An arginine on a loop of Imm1, an immunity protein from Mycobacteriaceae, touches several side chains of a 70-residue helical minibinder. The binder's third helix lies across this target's strands and neighboring loops. All structures and binding outcomes here are computed predictions, not measurements.

Target sequence: MLLRWDDQEVHVNDAEELDSRLESLAKSGSAPVLVSVAGSAGTLSLGVGHQSGGLLLFADNDRSQPPLHSVGDGDAGGGEVEFARGDATVGFFPRCLVDHGVMLQAAREFFDTGTLPMCVVWEAEPSPATGNAAELVT

Starting binder: MSRKSQRIEDQMSALVRENFGLELDSAAEMKAEVDRRPDRLTEAKRRRFAALMIWFVLYEFVDKELEAAQ

Modelled complex:
């Protein structure tokens, strides 16, 4: 299984190594970051390193459905929480964040199955398709 | 067929061109300019750009992975 973030690419051979890599990124003290993992059904992206919790995102390989974000109970307060993806930052509402342990559990489930983790509540990302020019084509 | 992420980025680029008068080549540059001058966009356009940015980031990765698997 390949983990990707920024300009890094790391192969992990088992779920214990996956946990170790994600914990290391979370504890690095650097800005929160999106880590992406490709599976058979789609791509799981993990928001790691934010003190308010973890983020999960899923996009199917067919690209026929809206991407999904996690839904948690967390109240981070304030405005959106941001995660780095390359040179850009991407913001999400705090209600999307889950407990760090739930994020790790979801990542392990995805490692084992390659499919959408069932331990997380999912909600569709709002479509940018408000108005005439916003239709997305595969 | 063009990448889905590229079609999303093209919409971001058009929105930035129309409202800022700039031709920016990357999502990161466009995001930075929108953050610097949010007053150049209506609230609806800011929400649309935010949604496009999230969709771009997610589909950029998917598109890259699907191409590498070919």

Each mutant makes one substitution in the best design so far, initially the starting binder.

Q: Following p.Asp63Asn in helix 3, how does predicted binding compare with the start?

A: It is far worse. Binder Asp63 forms a salt bridge with that loop arginine, target Arg63. Asparagine is similar in shape but neutral, suggesting that the charge matters. The mutant cannot be placed reliably, so its contacts are unknown.

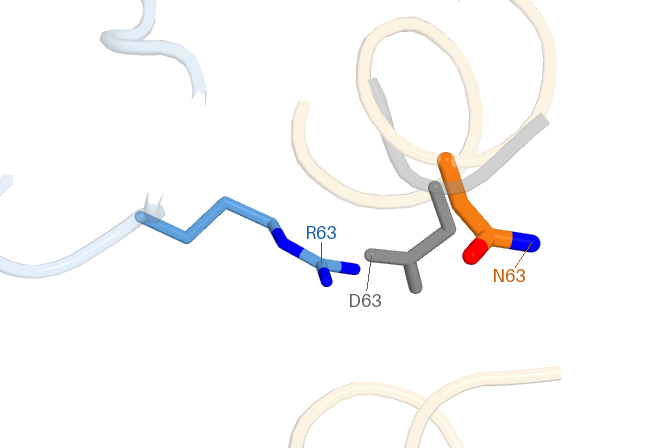
Binder p.Asp63Asn beside target Arg63, with the old side chain gray, the new one orange and the target blue. In every panel, a dashed line is a polar contact in that particular model; some don't hold up in repeat predictions, and the text doesn't count them.

Q: Does p.Leu52Val in helix 3 leave predicted binding unchanged?

A: No, it falls sharply. Binder Leu52 rests against the target's loop residue Pro128. The shorter, beta-branched valine may miss the proline or weaken the helix, but no dependable complex emerges to show which.

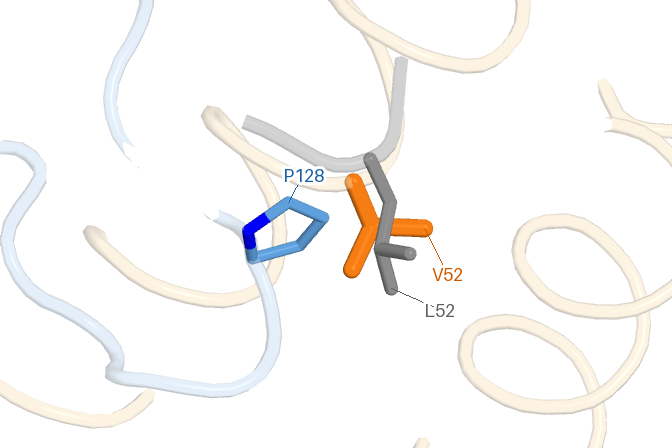
Binder p.Leu52Val beside target Pro128.

Q: Is the helix 3 mutant p.Tyr59Glu expected to bind less well than the start?

A: Yes, less well. Binder Tyr59 contacts target Arg63 and Pro67 and hydrogen-bonds to the Gln65 backbone. Glutamate keeps only the Arg63 contact, adding a salt bridge, while binder Leu66 loses touch with that arginine. Another negative charge may be unwelcome on this already acidic stretch of helix.

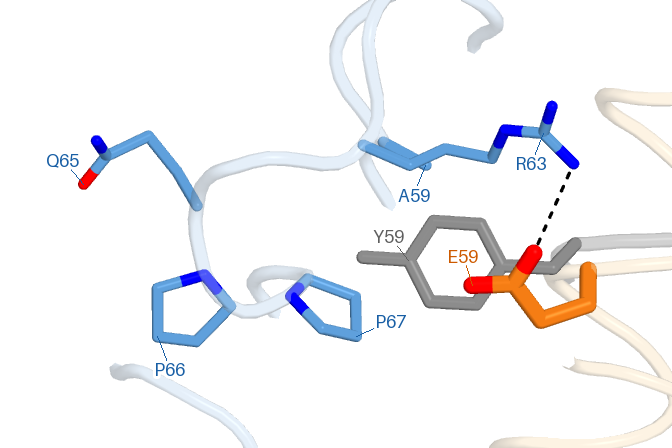
Binder p.Tyr59Glu near target Arg63, Gln65 and Pro67.

Q: Following p.Phe61Glu in helix 3, how does modeled binding compare with the start?

A: It is better, and the substitution is carried forward. Binder Phe61 lies against the target's strand residues Arg4, Ser36 and Arg85. Glutamate hydrogen-bonds to Ser36 and forms a salt bridge with Arg85, probably suiting this polar, positive patch better than a hydrophobic ring does.

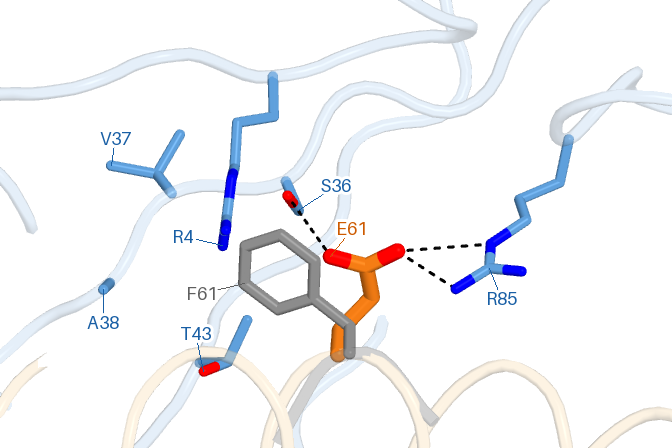
Binder p.Phe61Glu among target Arg4, Ser36 and Arg85.

Q: Does p.Glu65Ala, one turn further along, leave predicted binding unchanged?

A: No, it goes up, and Ala65 joins Glu61 in the best design so far. Binder Glu65 pairs with target Arg4 and contacts Ala38, whereas alanine only grazes target Ala38 and Thr43. Binder Glu61 now pairs with Arg4 as well as Arg85, so the second acid may be redundant. Alanine also favors helices.

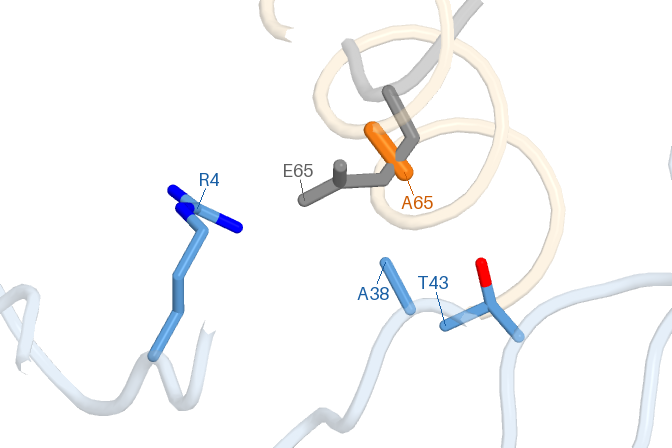
Binder p.Glu65Ala near target Arg4, Ala38 and Thr43.

Q: Is the helix 3 mutant p.Met53Phe predicted to bind less well than the best design so far?

A: No, about as well, and it is not kept. Binder Met53 skims target Ala88, Thr89 and Val90. Phenylalanine settles against Ala88, but binder Lys31 loses a hydrogen bond to target Thr89, so gains and losses may cancel.

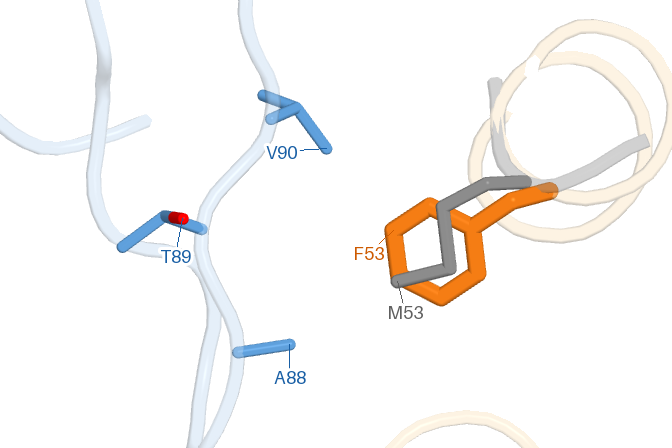
Binder p.Met53Phe beside target Ala88, Thr89 and Val90.

Q: Following p.Lys64Arg in helix 3, how does computed binding compare?

A: It is comparable, and lysine stays. Binder Lys64 sits near the like charge of target Arg85. Arginine adds contact with target Arg4 but brings its positive charge close to both arginines, perhaps offsetting any benefit.

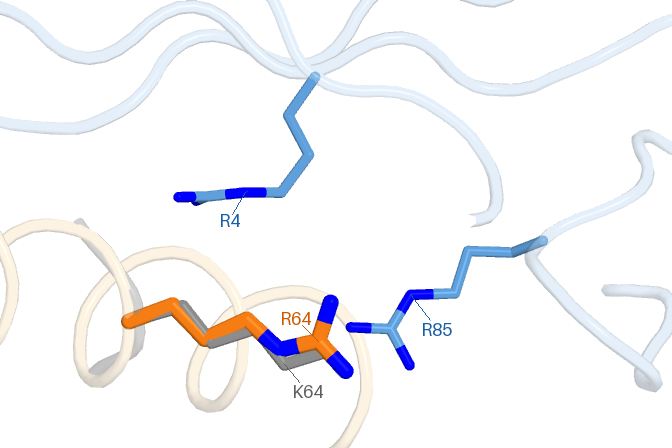
Binder p.Lys64Arg near target Arg4 and Arg85.

Q: Does p.Lys4Glu in helix 1 leave modeled binding unchanged?

A: No, it goes down. Binder Lys4 touches target Arg63 and hydrogen-bonds to the backbone of target Asp62. Glutamate keeps the contact but not the bond, and binder Val62 loses contact with target Asn61 and Arg63. The lysine likely helps hold this loop.

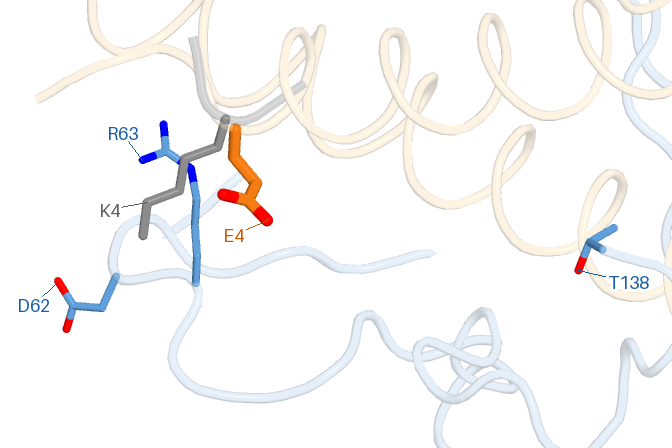
Binder p.Lys4Glu near target Asp62, Arg63 and Thr138.

Q: Is the helix 3 mutant p.Glu61Arg expected to bind less well?

A: Yes, far less well. Binder Glu61 engages target Arg4, Ser36 and Arg85, and with arginine there the binder finds no reliable placement. Repulsion from the two target arginines is a likely cause.

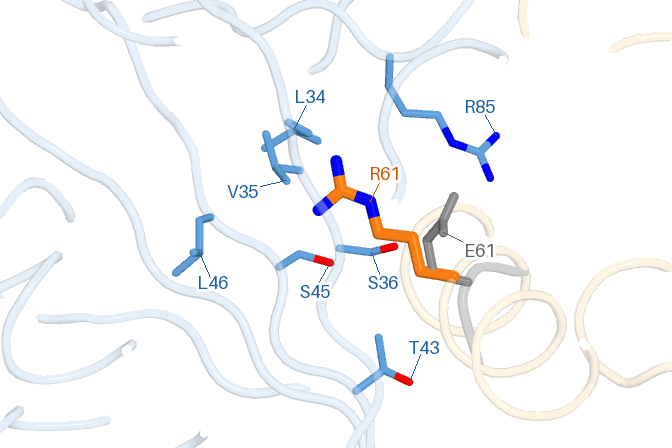
Binder p.Glu61Arg, laid onto the earlier design's pose, near target Ser36, Thr43 and Arg85.

Q: Following p.Tyr59Asn in helix 3, how does predicted binding compare?

A: It is about the same, and tyrosine stays. The ring's packing against target Arg63 and Pro67 gives way to a hydrogen bond with Arg63. The ring thus seems dispensable, pointing to charge as glutamate's problem here, although that mutant has a different parent design.

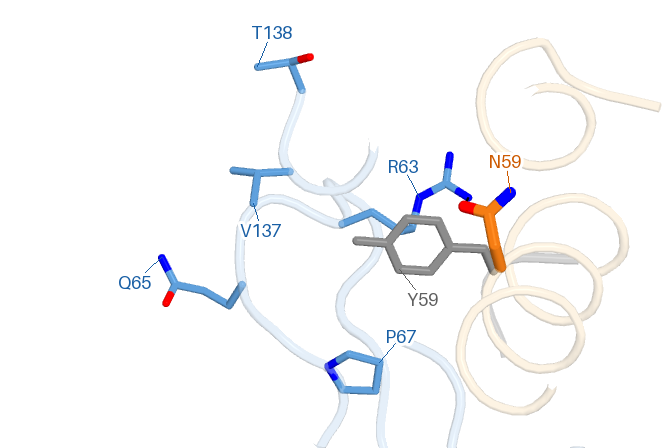
Binder p.Tyr59Asn near target Arg63, Gln65 and Pro67.

Q: Does p.Lys31Ala in helix 2 leave computed binding unchanged?

A: No, it drops. Binder Lys31 forms a salt bridge with target Glu82 and hydrogen-bonds to the backbone and side chain of target Thr89. Alanine makes no lasting contact, apparently costing helix 2 a polar anchor.

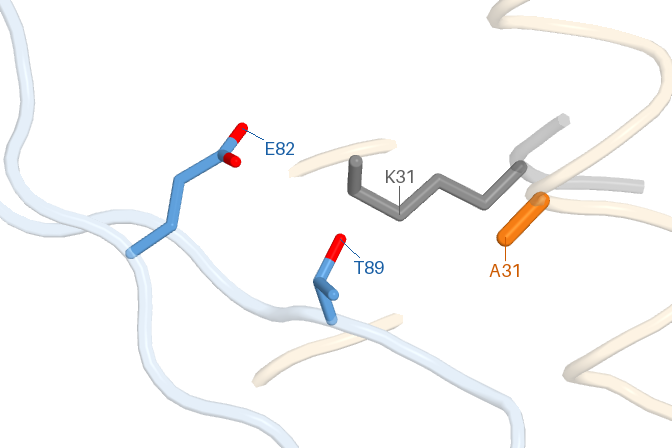
Binder p.Lys31Ala beside target Glu82 and Thr89.

Q: Is the helix 3 mutant p.Ile54Thr predicted to bind less well?

A: Yes, less well. Both side chains lie against target Phe92 and Glu125, so these contacts do not explain the difference. The smaller, more polar threonine may cover the aromatic ring less effectively.

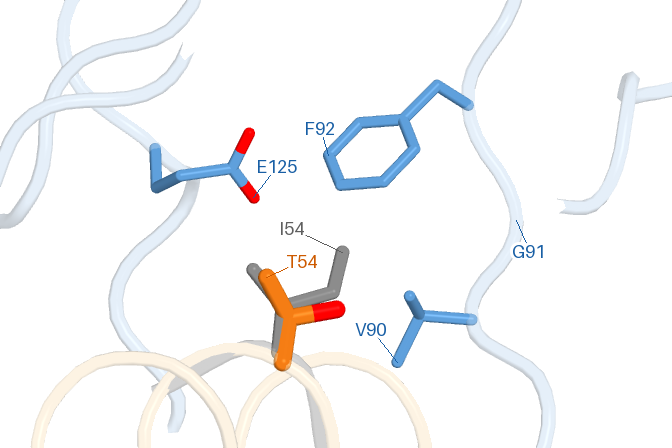
Binder p.Ile54Thr near target Val90, Phe92 and Glu125.

Q: Following p.Arg48Phe in helix 3, how does modeled binding compare?

A: It is far worse. Binder Arg48 hydrogen-bonds to the backbone of target Pro128. Phenylalanine cannot, and instead presses against target Pro128 and Leu136. The binder shifts, and its Lys4 and Ala28 lose contacts. The new packing seems to come at the expense of the wider fit.

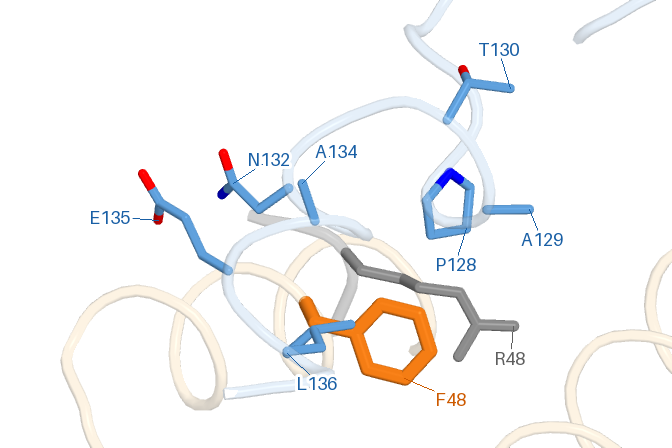
Binder p.Arg48Phe near target Pro128, Ala129 and Leu136.

Q: Does p.Arg7Glu in helix 1 leave predicted binding unchanged?

A: No, it declines. Binder Arg7 only brushes target Thr138, and glutamate has no stable partner. The effect may be indirect, since binder Lys4 and Lys31 both lose hydrogen bonds to the target backbone.

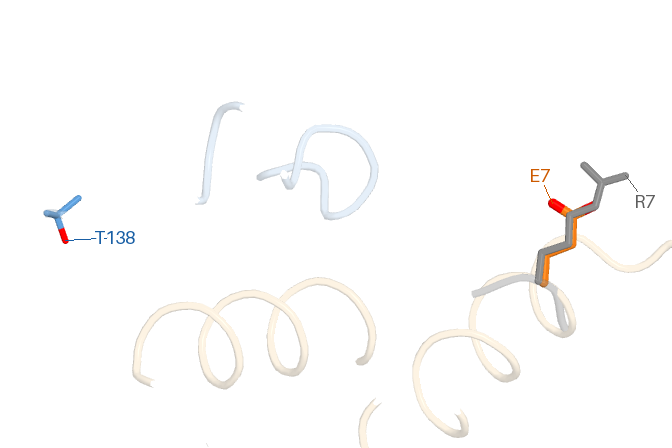
Binder p.Arg7Glu beside target Thr138.

Q: Is the helix 3 mutant p.Arg48Glu expected to bind less well?

A: Yes, less well. Glutamate merely grazes target Pro128 and Ala129. Like phenylalanine, it cannot donate arginine's hydrogen bond to the Pro128 backbone, which supports a role for that bond.

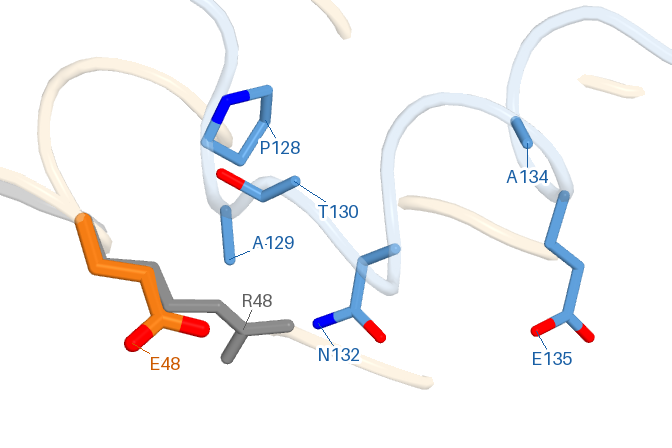
Binder p.Arg48Glu near target Pro128, Ala129 and Thr130.

Q: Following p.Trp55Tyr in helix 3, how does computed binding compare?

A: It is comparable, and tryptophan stays. Binder Trp55 nestles among target Pro66, Pro67, Ser127 and Pro128 and hydrogen-bonds to the Pro126 backbone. Tyrosine trades contact with Pro66 for Pro126 and bonds to the backbone of target Glu125 instead. Either ring, with its hydrogen-bond donor, appears to suit these prolines.

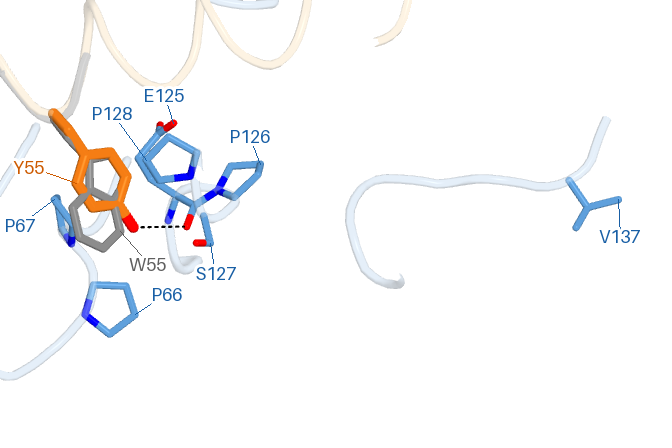
Binder p.Trp55Tyr among target Pro67, Glu125, Pro126 and Pro128.

The best design overall carries p.Phe61Glu and p.Glu65Ala. Its interface is modeled with confidence, and it is predicted to bind far better than the start.

Final binder: MSRKSQRIEDQMSALVRENFGLELDSAAEMKAEVDRRPDRLTEAKRRRFAALMIWFVLYEEVDKALEAAQ

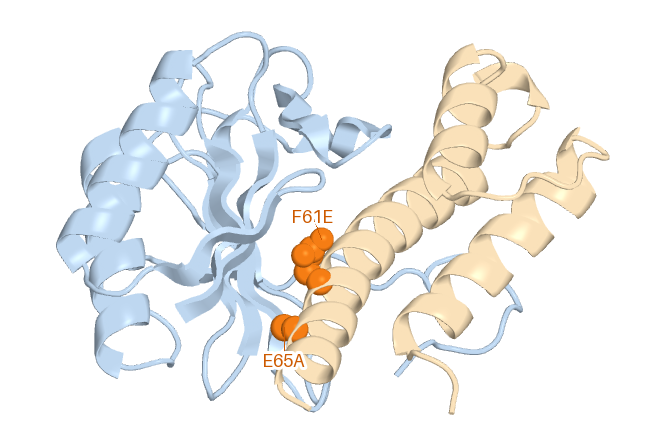
The final complex, with the target pale blue, the binder pale orange and the side chains changed by p.Phe61Glu and p.Glu65Ala as orange spheres.

The predictions favor a binder that meets the target's arginines with well-placed acids: Glu61 for target Arg4 and Arg85, with Ser36 alongside, and Asp63 for target Arg63. Alanine is preferred to another acid at binder position 65. Positive hydrogen-bond donors are favored at binder positions 4, 31 and 48, reaching respectively the target's Asp62 backbone, Glu82 and Thr89, and the Pro128 backbone. Binder Leu52, Ile54 and a tryptophan or tyrosine at 55 supply packing against the target's prolines and Phe92.

The binder tolerates phenylalanine at 53, asparagine at 59 and arginine at 64 without predicted gain. The models disfavor arginine at 61, a neutral amide at 63, glutamate at 4, 7, 48 or 59, phenylalanine at 48, and the smaller side chains tried at 31, 52 and 54.